# Editing a nanobody against a KTSC domain-containing protein

The target was a KTSC domain-containing protein from Bacteroidota.

Target sequence: MGNLFENKTLEISAEGVKIVVSEYTVNDQQVFRLLFSDGRLPLVITRISALSSNLWTSIPQGRQKEAELFGKEISKHLKT

Starting nanobody, numbered sequentially along the chain: QVQLQESGGGLVQAGGSLRLSCAASGTTLSGYEPGWYRQAPGKQREWVAGIYSGGTTIYADFVKGRFTISRDNAKNTVFLQMNSLKPEDTAVYYCNRENGDTYGGLGPWGKGTQVTVSS

Structure prediction before any mutation:
Amino acid sequence: MGNLFENKTLEISAEGVKIVVSEYTVNDQQVFRLLFSDGRLPLVITRISALSSNLWTSIPQGRQKEAELFGKEISKHLKT
Amino acid sequence: QVQLQESGGGLVQAGGSLRLSCAASGTTLSGYEPGWYRQAPGKQREWVAGIYSGGTTIYADFVKGRFTISRDNAKNTVFLQMNSLKPEDTAVYYCNRENGDTYGGLGPWGKGTQVTVSS
Repeated sequence: MGNLFENKTLEISAEGVKIVVSEYTVNDQQVFRLLFSDGRLPLVITRISALSSNLWTSIPQGRQKEAELFGKEISKHLKT
Repeated sequence: QVQLQESGGGLVQAGGSLRLSCAASGTTLSGYEPGWYRQAPGKQREWVAGIYSGGTTIYADFVKGRFTISRDNAKNTVFLQMNSLKPEDTAVYYCNRENGDTYGGLGPWGKGTQVTVSS
């Protein structure tokens, strides 16, 4: 579970774009909000817990390729 | 109902400054991550600046060093100070914040406030 009010931000770079990630919980679901240095709209992603793999999706749906790409990067920083 | 209302836009010459305001009702901004957005005619809306709930400010590269986002929690208001304005900054500016009903996505957009920067 992440914390909404901690200064837990993660800065990652992907595809030449700096991304600042904050973590919080909505209805017991861990979600991540991504802010992009190139000005694209913020992206909210979450993990769908699947046995043996983490599936990522966007909230709302429609940015699933980004969710998968950036969720993979975020996963490297959660429980390395 | 959460409502965000933008004001402070106008016509300004390049190099000038404007200060935008976004007043919130139906929610407090201190528990959320409000942000400023803009849309020029014929272009996609883009994110400009935001505040994390911990107070850290974040900017898109194309406005970094020129714009400053801030908030006044007592007035439930977020501001965008825009300095060194360029014609490319001409757009309708909107505020928005994460919407709990859509799992932290953006809420409905308001009417915005027009910023026009003449050369």

All structures and changes in binding described here were predicted by computation, and none was measured.

## Variant 1: G31L

With G31L in CDR1, the nanobody ranked lower than the starting design, which served as the reference. Binder Gly31 had made no lasting contact with the target, and the leucine version could not be placed reliably. Glycine may have allowed a loop shape that leucine disfavored, but no lost contact explained the result.

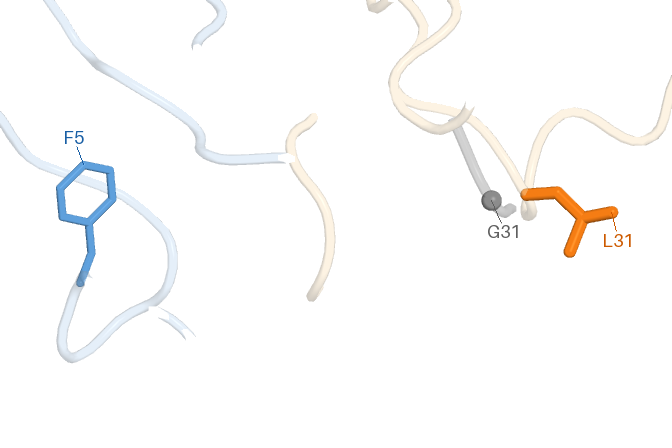
G31L near target Phe5, with the old residue in gray, the new side chain in orange and the target in blue. The close-ups each come from a single predicted structure, whose polar contacts are dashed; the discussion ignores those that don't recur across predictions.

## Variant 2: G31F, E33L, Y103M

Predicted affinity fell when G31F and E33L in CDR1 were combined with Y103M in CDR3. Binder Glu33 had formed a hydrogen bond to target Ser22 and a salt bridge with target Arg33, neither of which a leucine side chain can make. Binder Met103 kept the tyrosine's contact with target Ile59 but lost Val26, while binder Phe31 found no steady partner.

Elsewhere, binder Glu98 picked up a salt bridge to target Arg33, and binder Lys64 was no longer close to the like-charged target Lys18. Those gains apparently did not cover the losses.

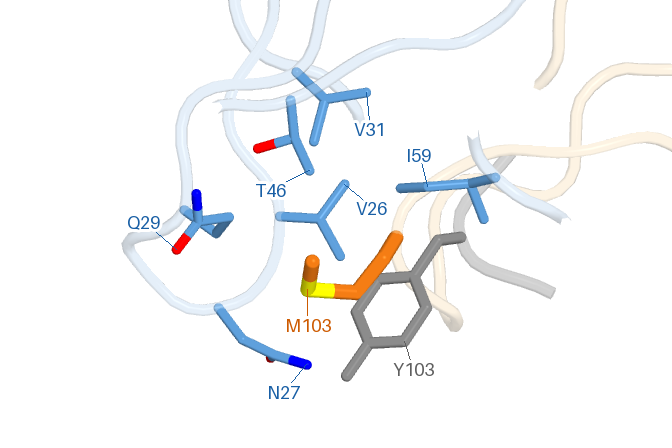
Y103M among target residues including Val26, Val31 and Ile59.

## Variant 3: E33D, E98I, Y103R

Together, E33D, E98I and Y103R had a negative predicted effect, and no dependable binding pose emerged. Aspartate kept the charge of binder Glu33 but shortened its reach toward target Ser22 and Arg33. In CDR3, isoleucine removed the group that had hydrogen-bonded to target Tyr24, and arginine put a charge where binder Tyr103 had rested against the hydrophobic target Val26 and Ile59. Any of the three could have contributed.

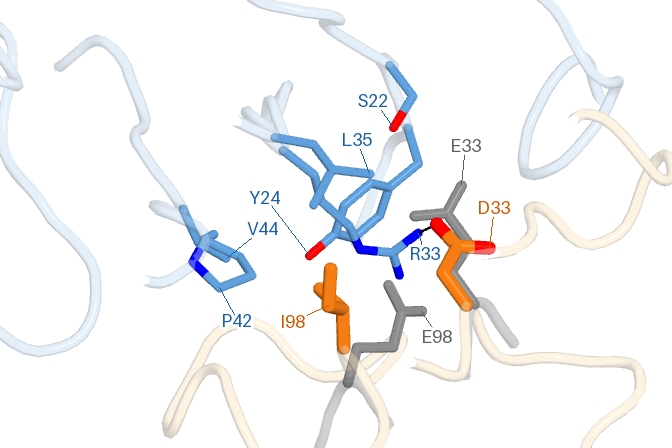
E33D and E98I, with target Ser22, Tyr24 and Arg33 among the residues drawn.

## Variant 4: G54P

G54P in CDR2 left predicted affinity essentially unchanged. Binder Gly54 had no regular partner, whereas the proline lay against target Asn7. The loop seemed to tolerate a more rigid residue, but the extra contact brought no clear benefit and the edit was not kept.

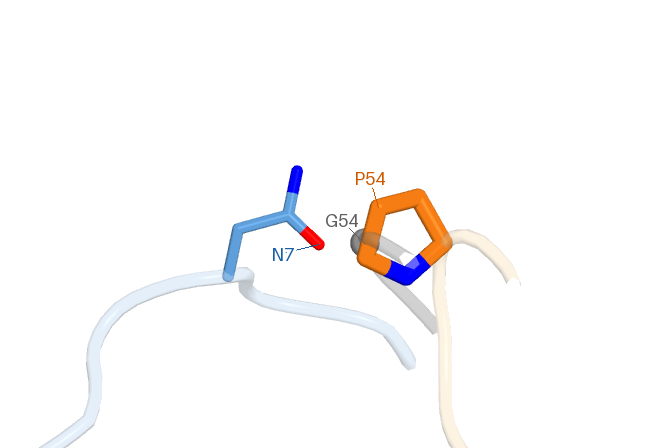
G54P beside target Asn7.

## Variant 5: E33A, Y52R, E98V

The variant carrying E33A, Y52R and E98V ranked far lower. It lacked both binder carboxylates that had engaged target Ser22, Tyr24 and Arg33. It also lacked the CDR2 ring of Tyr52, which had covered target Thr9, Val20, Ser22 and Leu35. Removing two negative charges and adding a positive one near target Arg33 was plausibly a poor match, although the modelled complex was too uncertain to show new contacts.

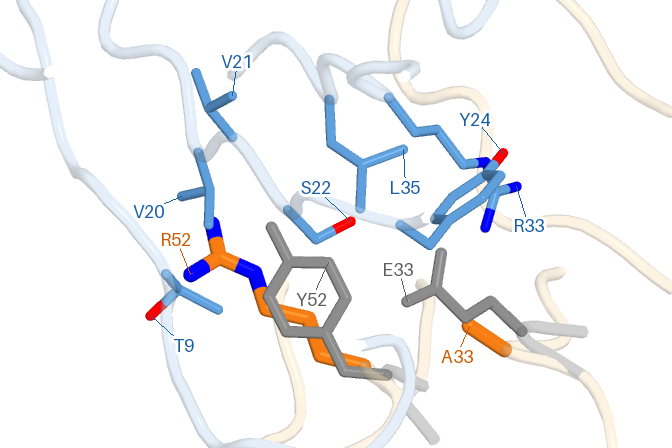
Y52R and E33A laid onto the reference pose, near target Val20, Ser22, Arg33 and Leu35.

## Variant 6: S53L

The predicted effect of S53L in CDR2 was neutral. Neither serine nor leucine made a steady contact with the target, so the added hydrophobic surface apparently had little to bury itself against. The starting design remained the reference.

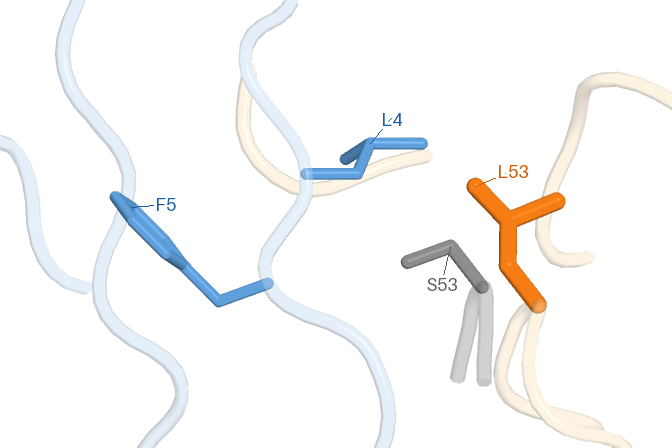
S53L with target Leu4 and Phe5.

## Variant 7: D101Y

Predicted affinity rose with D101Y in CDR3, and this variant became the reference. Binder Asp101 had no stable contact, and the tyrosine only grazed target Val26, but the nanobody shifted on the target. Binder Glu33 now leaned on target Tyr24, and binder Glu98 gained a salt bridge with target Arg33. In exchange, binder Asp61 lost a hydrogen bond to target Ser37, and binder Tyr103 left target Ile59.

Since D101Y was the only edit, it accounted for the gain, though probably more through the rearranged interface than through the ring's own light contact.

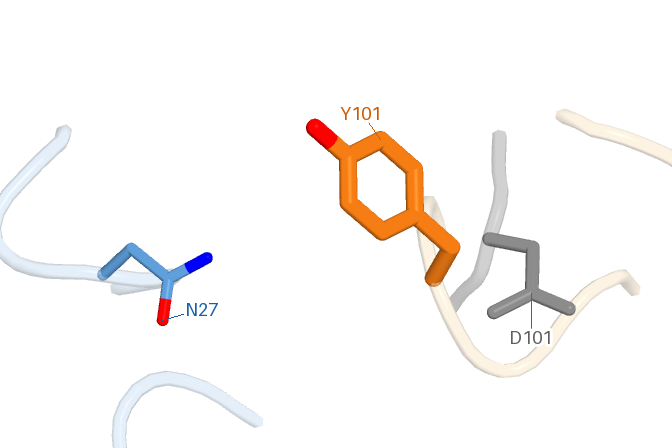
D101Y near target Asn27.

## Variant 8: S53V, I58V, G104D

Adding S53V, I58V and G104D to the new reference had a strongly negative predicted effect. In CDR2, Val53 stayed out of contact, as the serine had, and Val58 met the same target residues as isoleucine, Val20 and Leu35. In CDR3, Asp104 lost the glycine's faint contact with target Ile59 and Pro60. Binder Tyr52 even gained packing against target Val20 and Ser22, plus a hydrogen bond to the Val20 backbone. These contacts did not explain so large a drop.

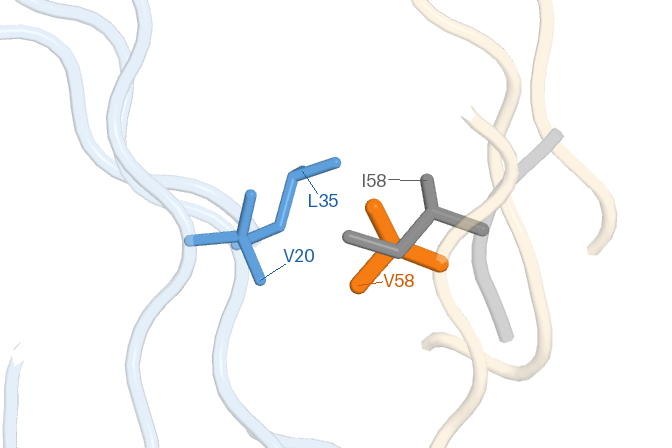
I58V with target Val20 and Leu35.

## Variant 9: I58V

With I58V alone, predicted affinity fell sharply. Valine, one carbon smaller than isoleucine, still reached target Val20 and Leu35, but the pose moved. Binder Tyr52 gained the same contacts as in variant 8, while binder Glu46 came away from target Gly39 and binder Glu98 lost its salt bridge to target Arg33.

In this background, the smaller side chain may have let the nanobody settle where that charge pair could not form. This conservative edit could also have been enough to account for variant 8.

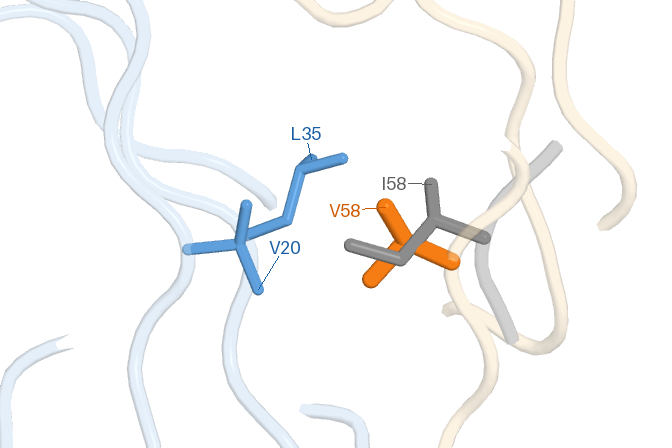
The single edit I58V, next to target Val20 and Leu35.

## Variant 10: S53E, T56I, Y103F

Combining S53E and T56I in CDR2 with Y103F in CDR3 gave a design that ranked far below the reference. None of the three original residues held a steady target contact in the reference, and the variant had no trustworthy pose. The contacts therefore left the cause open.

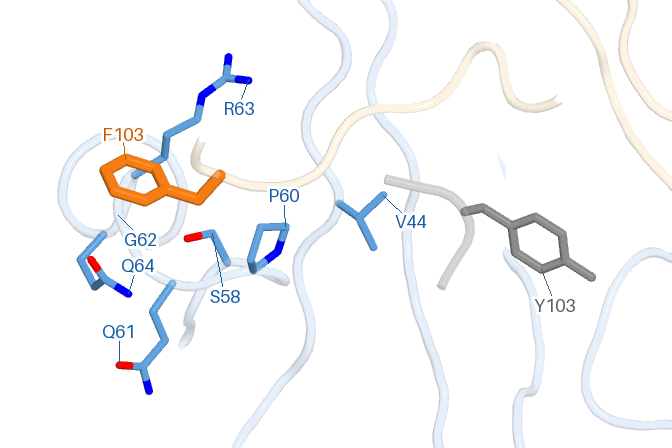
Y103F laid onto the reference pose, with target residues including Ser58, Pro60 and Gln61.

## Variant 11: E33Y, Y52L, Y103L

E33Y, Y52L and Y103L brought a large fall in predicted affinity. In the reference, binder Glu33 lay against target Tyr24 and Arg33, with a hydrogen bond to the first and a salt bridge to the second. Binder Tyr52 touched target Thr9 and Leu35, and binder Tyr103 had no steady partner. The variant could not be positioned with confidence. Replacing the acid with a bulky neutral ring was a likely cost, but that edit was not isolated.

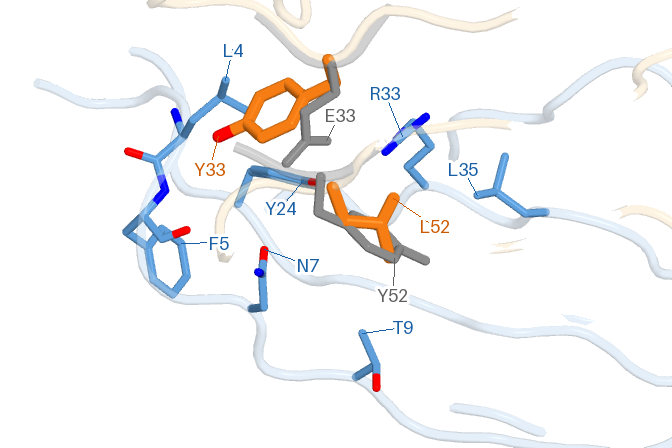
Y52L and E33Y overlaid on the reference pose, near target Thr9, Tyr24, Arg33 and Leu35.

## Variant 12: Y52M, G104P, G105T

The predicted effect of Y52M, G104P and G105T was strongly negative. Binder Met52 contacted target Val20 in place of Thr9 and Leu35. Both CDR3 glycines had brushed target Ile59 and Pro60; afterward, binder Pro104 sat against Pro60 and binder Thr105 had no consistent contact. Binder Asp61 regained its hydrogen bond to target Ser37. Losing two adjacent glycines may have restricted CDR3, but this could not be separated from the change at position 52.

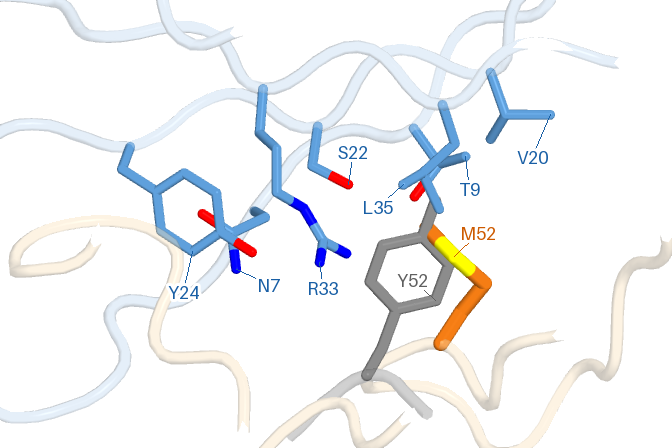
Y52M with target residues including Thr9, Val20 and Leu35.

## Variant 13: Y52I, S53L, Y103L

With Y52I, S53L and Y103L, the design ranked higher, and all three edits passed into the reference. Where binder Tyr52 had pressed against target Thr9 and Leu35, isoleucine lightly touched those two along with target Ser22 and Arg33. Binder Leu53 just reached target Tyr24, and binder position 103 had no steady contact before or after.

A compact hydrophobic residue at 52 may have fitted the target's strands more easily, but such light contacts offered little explanation. S53L had been neutral alone in the starting design, and no single edit could be credited here.

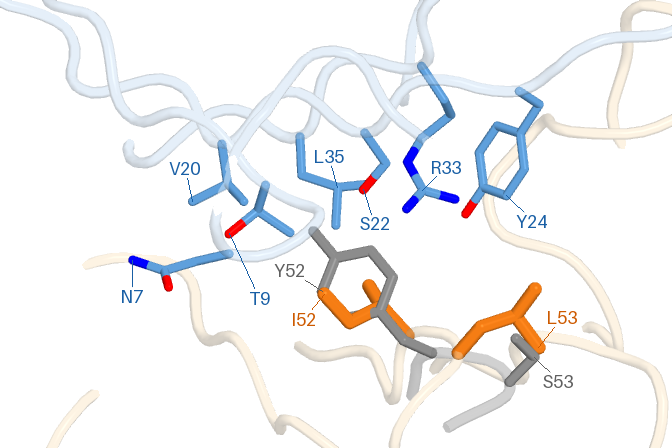
Y52I and S53L near target Thr9, Ser22, Tyr24, Arg33 and Leu35.

## Variant 14: G105E

G105E in CDR3 ranked about level with the reference and was not carried forward. The glycine's slight contact with target Pro60 disappeared, and the glutamate found no partner. Binder Glu46 also lost contact with target Gly39, as did binder Ile58 with target Leu35, at no evident net cost.

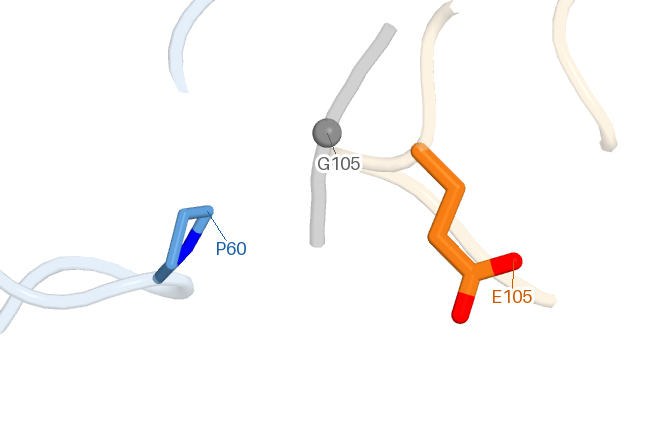
G105E and target Pro60.

## Variant 15: E33V, I58W, G104Y

Predicted affinity fell steeply after E33V, I58W and G104Y, and no convincing pose remained. Valine could not replace the bonds from binder Glu33 to target Tyr24 and Arg33. Tryptophan may have been too large for the spot that binder Ile58 occupied on target Val20 and Leu35, and tyrosine added bulk where binder Gly104 had skimmed target Ile59. Each edit's share was unknown.

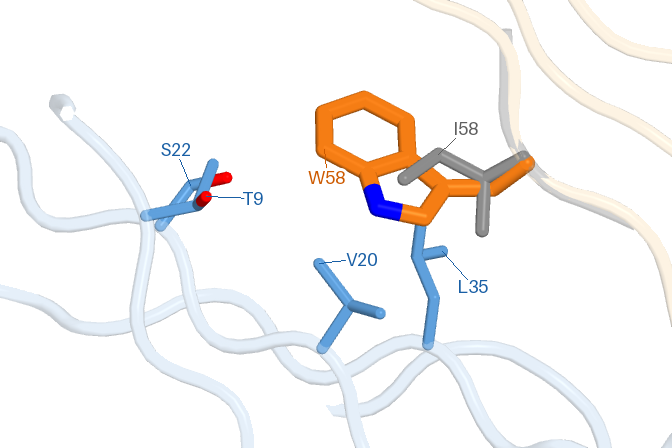
I58W placed on the reference pose, with target Thr9, Val20, Ser22 and Leu35.

## Variant 16: I58V, G100V, T102R

I58V with the CDR3 edits G100V and T102R had a positive predicted effect, making this variant the reference. Binder Gly100 had only brushed target Arg33, whereas valine packed against both Arg33 and Tyr24. Binder Val58 kept the contacts with target Val20 and Leu35, and binder Arg102, like the threonine, had no steady partner.

Valine suits an aromatic ring and the aliphatic part of an arginine, so the new packing was a plausible source of the gain, though G100V was never tested alone. I58V had ranked far lower by itself, so its cost was either outweighed or absent in this altered background.

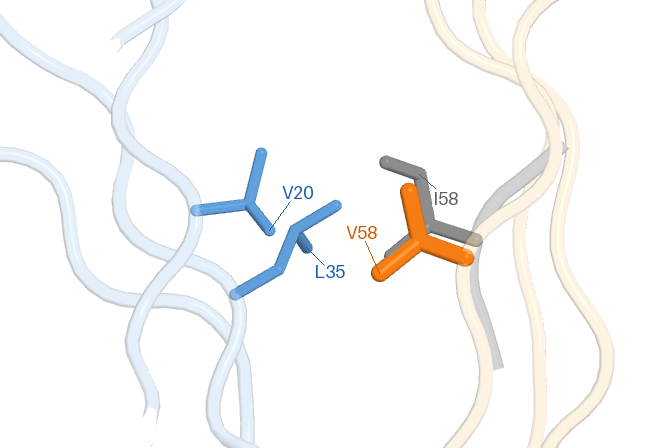
I58V alongside target Val20 and Leu35.

## Variant 17: E98A, Y101L, G105V

The CDR3 edits E98A, Y101L and G105V ranked lower together and were not kept. Alanine gave up both the packing and the salt bridge between binder Glu98 and target Arg33, and binder Val100 lost its contact with that arginine too. Binder Tyr101 had by now settled against target Val26, while leucine only grazed Val26 and target Leu4. Binder position 105 stayed out of contact. Looser packing around Arg33, Val26 or both probably lay behind the result.

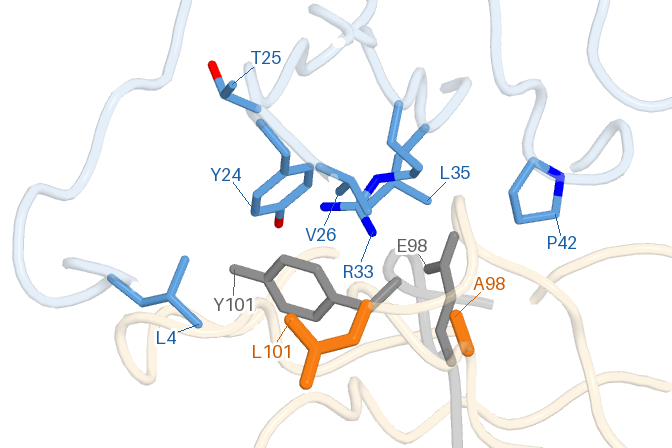
Y101L and E98A with target residues including Leu4, Tyr24, Val26 and Arg33.

## The final design and what the target favored

The best design was variant 16, which ranked far higher than the start and had a confidently predicted interface. It carried Y52I, S53L, I58V, G100V, D101Y, T102R and Y103L.

Final sequence: QVQLQESGGGLVQAGGSLRLSCAASGTTLSGYEPGWYRQAPGKQREWVAGIILGGTTVYADFVKGRFTISRDNAKNTVFLQMNSLKPEDTAVYYCNRENVYRLGGLGPWGKGTQVTVSS

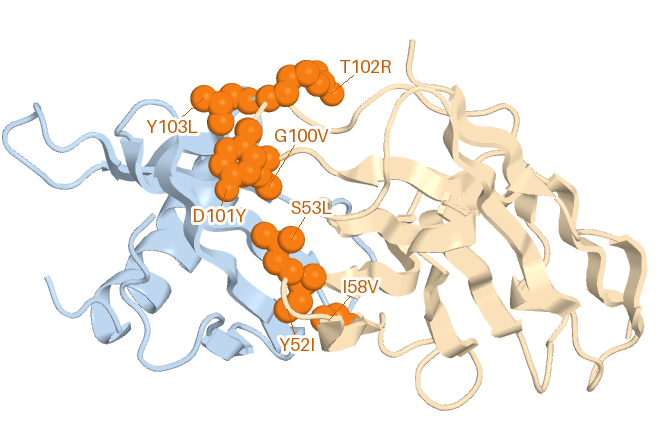
The whole final complex, with the target in pale blue, the binder in pale orange and the side chains that differ from the start as orange spheres.

The predictions favored glutamates at binder positions 33 and 98. Both formed salt bridges with target Arg33, and Glu33 also hydrogen-bonded to target Tyr24. Every variant that replaced either ranked lower, although always alongside other edits.

Around those charges, the favored side chains were hydrophobic or aromatic. Binder Val100 lay on target Tyr24 and Arg33, binder Tyr101 on target Val26, and binder Leu103, in the final model, on target Val26 and Ile59. Binder position 58 suited a branched aliphatic residue against target Val20 and Leu35, with valine acceptable only in the company of certain other edits. At binder position 52, isoleucine was the only replacement for tyrosine to appear in a higher-ranking design.

The framework supplied much of the remaining interface. Binder Trp47 covered target Leu35, Phe36, Gly39 and Pro42, while binder Tyr37, Glu46, Asp61 and Phe62 lined the target loop from Ser37 to Pro42. Trp47 and Asp61 also made backbone hydrogen bonds to that loop. None of these was edited, nor was binder Lys64 near target Lys18, so their preferences remained untested.

The predictions argued against combinations that removed the acids facing target Arg33, and against leucine at binder position 31. Less certainly, they disfavored tryptophan at binder position 58 and replacements for binder Gly104. Overall, they favored a binder that paired target Arg33 with two glutamates and added close nonpolar packing on the strands around it.